Editing a minibinder against a Streptomyces NlpC/P60 protein

The target is an NlpC/P60 domain-containing protein from an unclassified Streptomyces, possibly a single domain of it. Its site comprises a short helix with neighboring strands and loops.

Target sequence: MGLPYVWGANGPSGFDCSGLTQWAYAQAGVGLPRTSQAQRYAGHRVPLSQARPGDLVAYRDDASHIAMYAGNGQVIHAPYPGAAVRYDPVGMMPVSSVTRV

Starting 77-residue binder: SKRNRRMYKRMKRMLKEMKKIMRRSGRRSPRFERMLSSFESTLDELAEDLDDDDEAASAFLAFEAVYFVFKRRLEAA

Computed backbone of the complex, before any changes:
Amino acid sequence: MGLPYVWGANGPSGFDCSGLTQWAYAQAGVGLPRTSQAQRYAGHRVPLSQARPGDLVAYRDDASHIAMYAGNGQVIHAPYPGAAVRYDPVGMMPVSSVTRV
Amino acid sequence: SKRNRRMYKRMKRMLKEMKKIMRRSGRRSPRFERMLSSFESTLDELAEDLDDDDEAASAFLAFEAVYFVFKRRLEAA
């Protein structure tokens, strides 16, 4: 199985959306499933109004995208495969669920 | 840049050490809490010096996501 990222001279890069969240939780010894669709079931649901840093935010009805809540109405995510990790507003797309791992 | 590479090597080493402490002493140990605070301080230092490319900023945010996870796991333990 290929890794969801690579270690470069300047740190990890090459994430897709669920690869970033999977990698981050793996550092703390927590295994998330590989796909964004599976990750929304890797804990319990919480209302968006109660999101806290570290919660997983799934987007669209099909959960085709996932991000990590970072507080202050923002998420950290890899917006597409290989894209630079960045902040975006939590409401950038329709939120379908928030999962607390 | 060579500075960014040094900082990311520090972050990687600190992650390895936090994992070792967690296995030996648990997430609620004073030693783990001190190391997590050091990890946060290192992120702050990197943020102050972050001035070059999108790759460096991207890696920084990946480590910030790790910080949020460790904080969550510490508070849940």
């Amino acid at each position: 199985m290929g890794l969801p990222y690579v270690w470069g001279a300047n740190g990890p890069s090459g994430f897709d959306c669920s690869g970033l969240t999977q990698w981050a939780y793996a550092q703390a010894g927590v295994g998330l499933p590989r796909t964004s669709q599976a990750q929304r079931y890797a804990g319990h649901r919480v209302p968006l109004s109660q999101a806290r840093p570290g919660d997983l935010v799934a987007y669209r009805d099909d959960a085709s995208h996932i991000a990590m809540y970072a507080g202050n109405g923002q998420v950290i995510h890899a917006p597409y495969p290989g894209a630079a990790v960045r902040y975006d507003p939590v409401g950038m797309m329709p939120v379908s669920s928030v999962t607390r791992v | 840049s060579k500075r960014n590479r040094r900082m990311y090597k520090r972050m990687k080493r600190m992650l390895k050490e936090m994992k070792k402490i967690m296995r030996r002493s648990g997430r609620r140990s004073p030693r783990f809490e001190r190391m997590l605070s050091s990890f946060e301080s290192t992120l702050d230092e990197l943020a102050e010096d972050l001035d070059d490319d999108d790759e460096a900023a991207s890696a920084f945010l990946a480590f910030e996501a790790v910080y949020f996870v460790f904080k969550r796991r510490l508070e849940a333990a």

Binder helix 3 lies across target W23, A24, M68 and I76, while helix 1 reaches target W7 and Q27. Every structure and effect described here comes from prediction, not measurement. Each step edits the incumbent, the best design so far, which changes only when a variant outranks it. Residues are the binder's unless marked as the target's.

Step 1 makes A65I and R72H in helix 3. A65 touches target M68, while R72 forms a salt bridge with target D55 and a hydrogen bond to the target P53 backbone. Calculations indicate that the pair disfavors complex formation. I65 reaches more hydrophobic residues and H72 hydrogen-bonds to target D55, but the binder shifts and S58 loses its contacts, suggesting that isoleucine wedges the helix away.

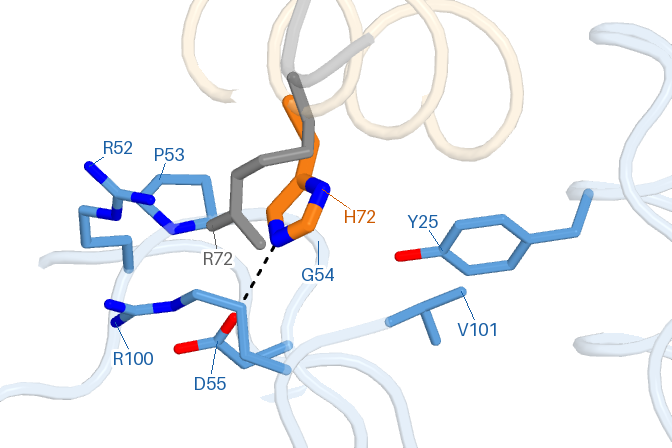
R72H near target P53, D55 and R100, with the old side chain gray, the new one orange and target residues blue. The close-ups each come from a single predicted structure, whose polar contacts are dashed; the text follows the consensus of the predictions, so the two can differ.

Step 2 combines R5W and V69Y. R5 grazes target A9 and N10, while V69 nestles against target A24, Y25 and M68. The predicted effect on binding is a large reduction. No reliable arrangement of the complex emerges; tyrosine may be too large for the space valine fills.

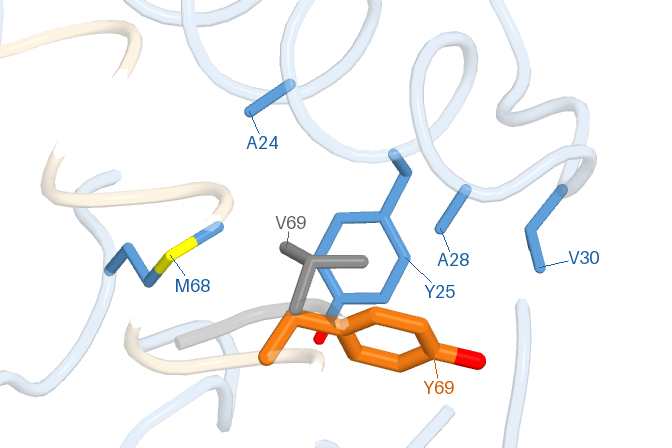
V69Y beside target A24, Y25 and M68.

Step 3 makes S1I, Y8H, F63I and A65S. S1 has no steady partner, Y8 meets target N10, F63 meets target W7, P12 and W23, and A65 meets target M68. The variant is modelled as affinity-reducing. S65 stays in contact, but H8 and I63 only brush the target, so lost aromatic packing is a plausible cause.

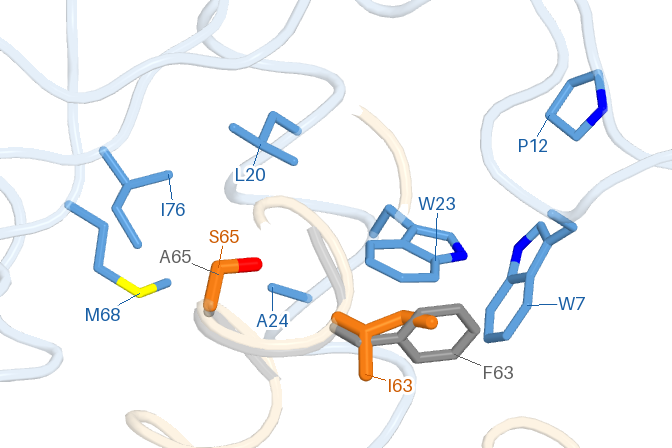
A65S and F63I with target W7, W23, M68 and I76.

Step 4 pairs L15Y, where leucine rests on target Q27, with R72D, at the bridge to target D55. For predicted binding, the pair is strongly detrimental. Y15 and K19 both lose target Q27. D72 pairs with target R52 but sits near target D55, which probably repels it.

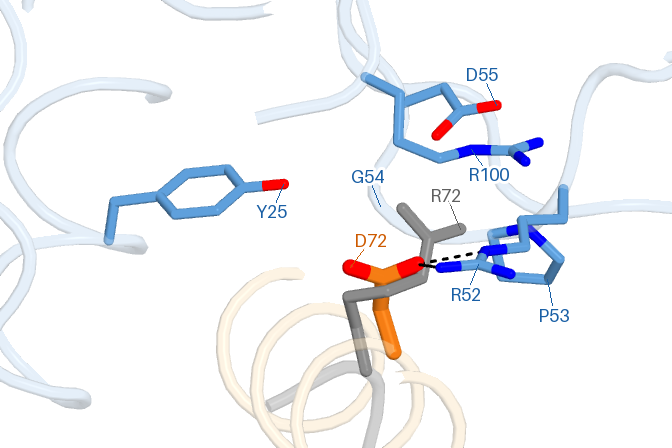
R72D near target R52, D55 and R100.

Step 5 makes A62V, F68I, R72E and R73Q. A62 touches target F15 and W23; F68, target P53, A70 and I76; R72, target D55; and R73, target V30. Introducing these edits leaves predicted affinity about unchanged. V62 adds target P12 and V85, I68 retains hydrophobic contacts, Q73 loosens and E72 bridges to target R52. Gains may offset losses.

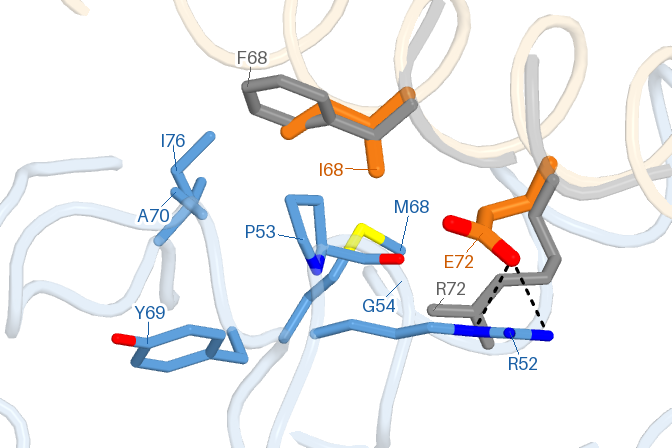
F68I and R72E with target R52, P53, M68 and A70.

Step 6 tries K12F and A59H. K12 lies against target W7, and A59 skims the target loop from N10 to P12. The pair is computed to be roughly neutral toward complex formation. F12 adds target P4 and H59 finds no steady partner, so extra contact need not bring a gain.

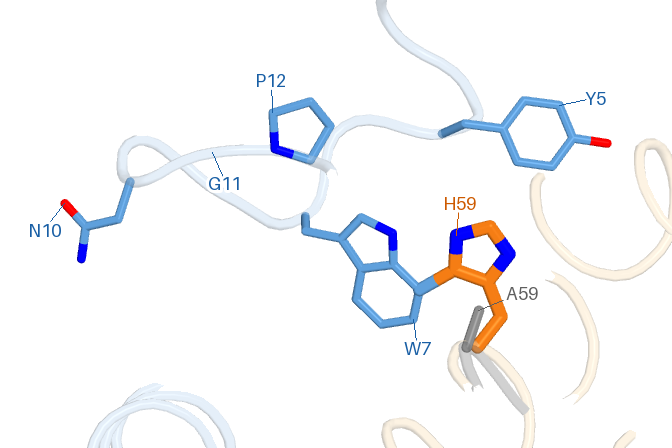
A59H near target N10, G11 and P12.

Step 7 makes R5Q and R73M, where the arginines graze target A9 and rest on target V30, respectively. Against the incumbent, the predicted effect is neutral. Q5 settles on target A9 and M73 keeps target V30, suggesting that neither charge is essential.

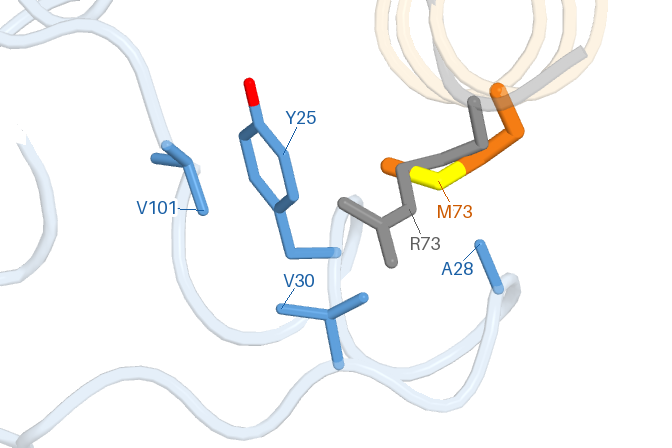
R73M beside target A28 and V30.

Step 8 combines L15Y, E55Q, L61F and R72I. The old residues meet target Q27, N10, V85 through Y87, and D55, respectively. The variant is predicted to reduce affinity. Y15 hydrogen-bonds to target Q27 in place of K19, and F61 keeps leucine's partners. Q55 leaves target N10 and I72 cannot form a salt bridge, losses that may explain the decline.

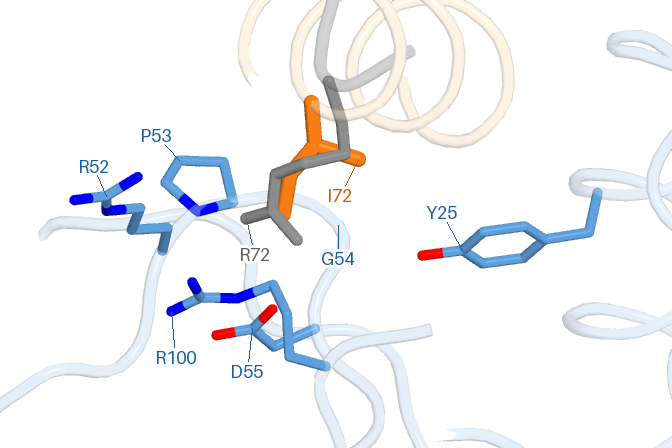
R72I near target G54, D55 and R100.

Step 9 joins Y8H and A65I, at contacts with target N10 and M68. As far as modelled binding goes, this is detrimental. H8 disengages, and I65 adds target L20, A24 and I76 while L15 and S58 lose packing. The same losses in step 1 point toward crowding at position 65, though neither step isolates it.

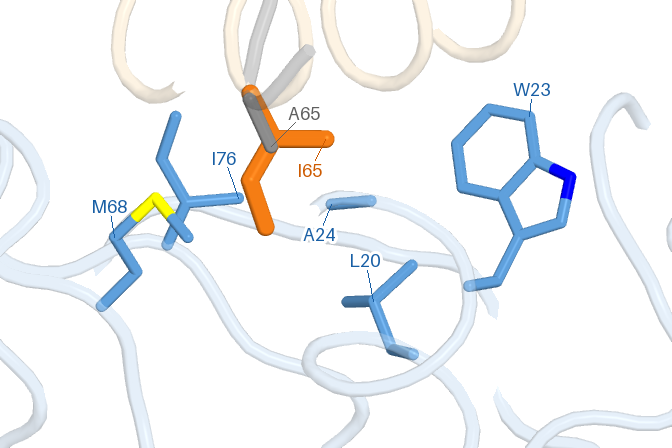
A65I among target L20, A24, M68 and I76.

Step 10 makes V69M and F70W. V69 sits on target A24, Y25 and M68, and F70 on target Q27 and A28. Introducing the pair sharply decreases predicted affinity. W70 keeps its partners, but M69 loses target A24, and M22 and R73 lose their packing. The larger side chains may hold the binder off the target helix.

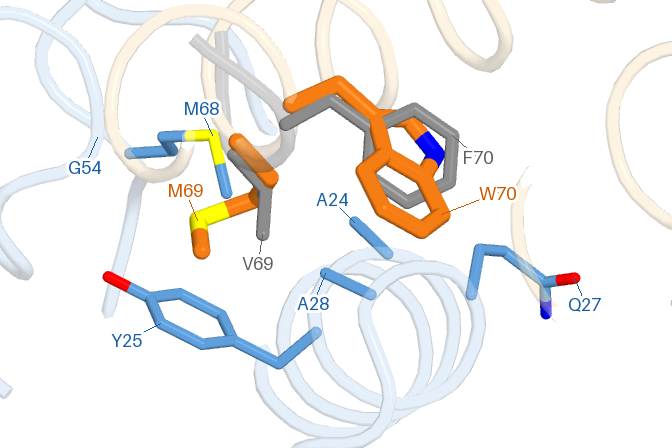
V69M and F70W against target A24, Y25, Q27 and A28.

Step 11 tries K12Y and E55R, at contacts with target W7 and N10. Calculations indicate little effect on complex formation. Y12 adds target G11 and P12, but R55 disengages and F63 loses target W7, perhaps an even trade.

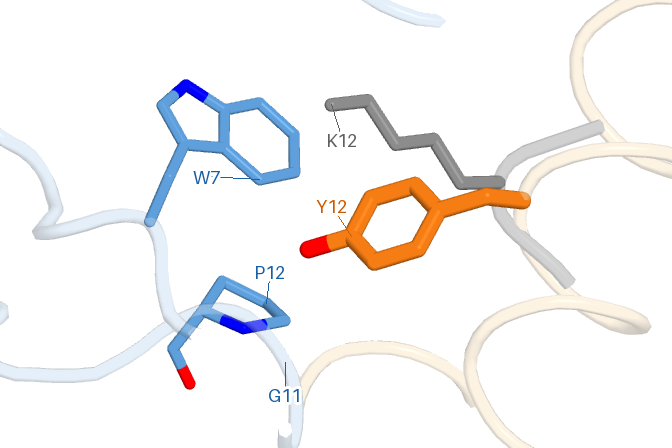
K12Y with target W7, G11 and P12.

Step 12 makes A65E and R73E, where the old residues touch target M68 and V30. The expected effect on binding is a large reduction. The complex cannot be placed with confidence, but burying a carboxylate among the hydrophobic neighbors of position 65 is likely costly.

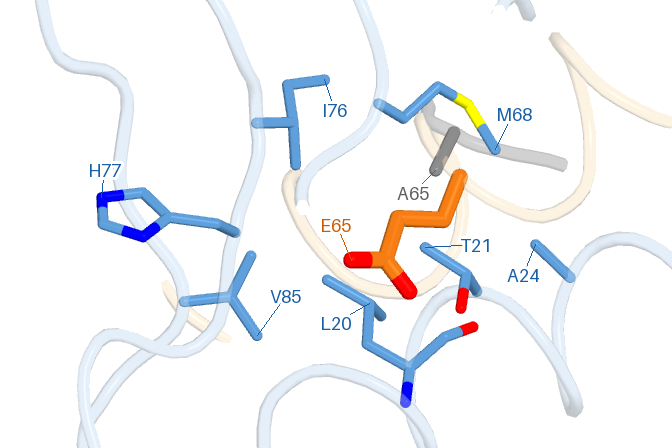
A65E, laid onto the earlier design's pose, near target L20, M68 and I76.

Step 13 combines M22R, R27V, A56M and F70M. M22 touches target A28, F70 touches target Q27 and A28, and R27 and A56 have no steady partners. The variant is predicted to enhance affinity and becomes the incumbent. R22 and M70 keep target A28, which V69 now touches and whose backbone R73 hydrogen-bonds; M56 grazes target N10. Flexible methionine may allow closer seating, though no single edit can take the credit.

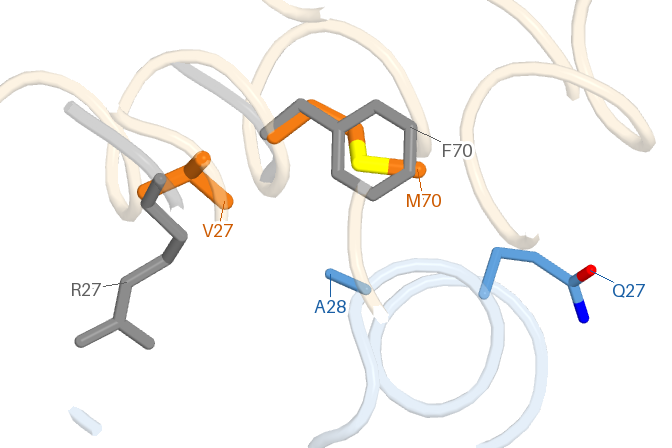
F70M and R27V, shown with target Q27 and A28.

Step 14 makes R5K, A59S, F63Y and F68W. In the new incumbent, R5 hydrogen-bonds to target N10, A59 and F63 make glancing contacts, and F68 covers target P53, M68, A70 and I76. For computed binding, the set is detrimental. K5 and Y63 disengage, S59 grazes target V6, and W68 keeps only target P53, suggesting that tryptophan fits this patch poorly.

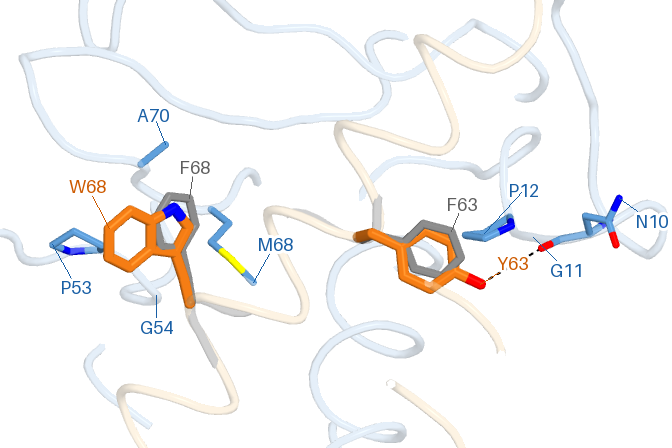
F68W and F63Y with target P12, P53, M68 and A70.

Step 15 tries F60Y and L74V, at helix 3 positions without steady target contacts. Introducing them increases predicted affinity, and both are carried forward. Y60 brushes target Y87 and A65 gains target I76, small changes that do not clearly explain the result.

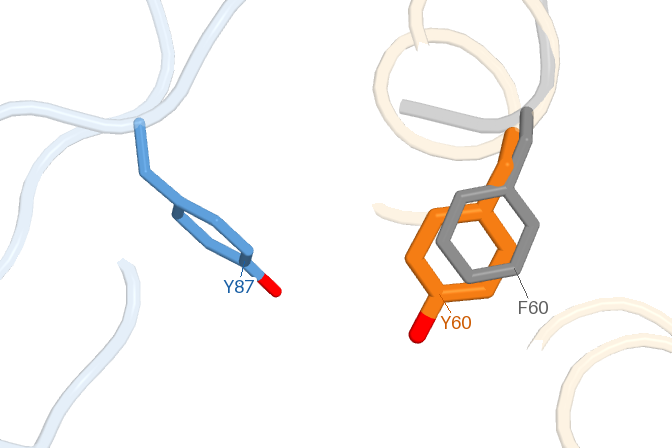
F60Y beside target Y87.

Step 16 makes S25L and L61A. S25, in helix 1, has no steady partner, while L61 lies on target I76, V85, R86 and Y87. Calculations indicate that the pair favors complex formation, and both edits are kept. L25 stays clear of the target, A61 retains target V85 and Y87, and Y60 now rests on target Y87, although S58, E64 and R73 lose some packing. Alanine may make room for the neighboring tyrosine.

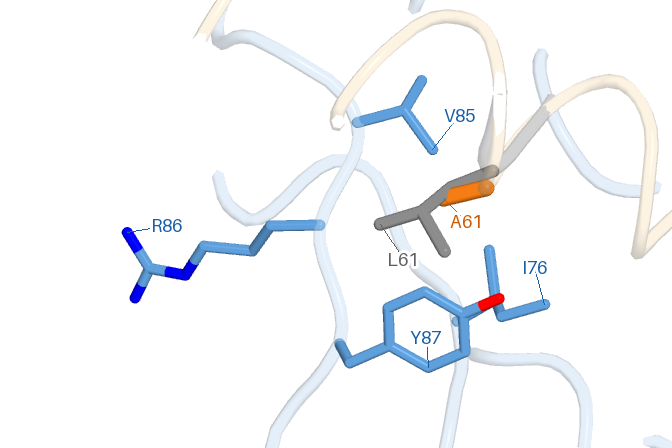
L61A beside target I76, V85, R86 and Y87.

The best design carries M22R, S25L, R27V, A56M, F60Y, L61A, F70M and L74V. It ranks far above the start, with a confidently predicted interface.

Final sequence: SKRNRRMYKRMKRMLKEMKKIRRRLGVRSPRFERMLSSFESTLDELAEDLDDDDEMASAYAAFEAVYFVMKRRVEAA

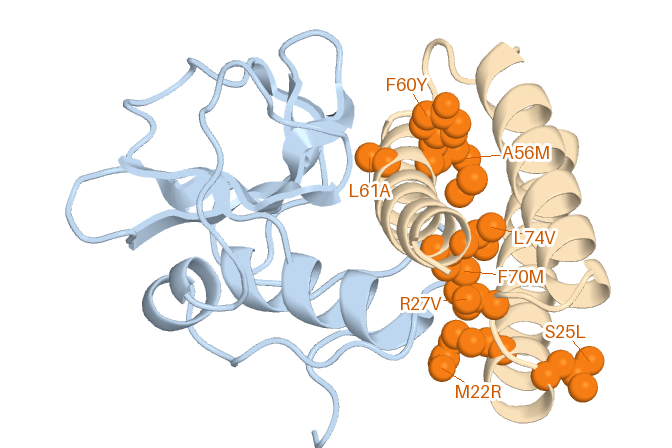
The final complex, with the target pale blue, the binder pale orange and side chains that differ from the start as orange spheres.

The predictions favor compact side chains at the center of helix 3: alanine at 61, 62 and 65, and valine at 66 and 69, facing the target's hydrophobic helix and strands. Around them, they favor F68 on the target P53 and I76 patch, M70 by target A28, and Y60 by target Y87. Helix 1 contributes Y8, K12 and L15 around target W7. Polar contacts line the rim, with K19 and R22 reaching target Q27, E64 reaching target Y87, and R73 reaching target A28. Position 72 appears to suit a long, charged side chain that can pair with target D55 or R52.

The predictions disfavor variants with bulk or polarity at 65, larger residues at 69, tryptophan at 68 or 70, or histidine at 8, whereas positions 12 and 73 accept some substitutions. Because every step combines edits, each of these preferences remains an inference.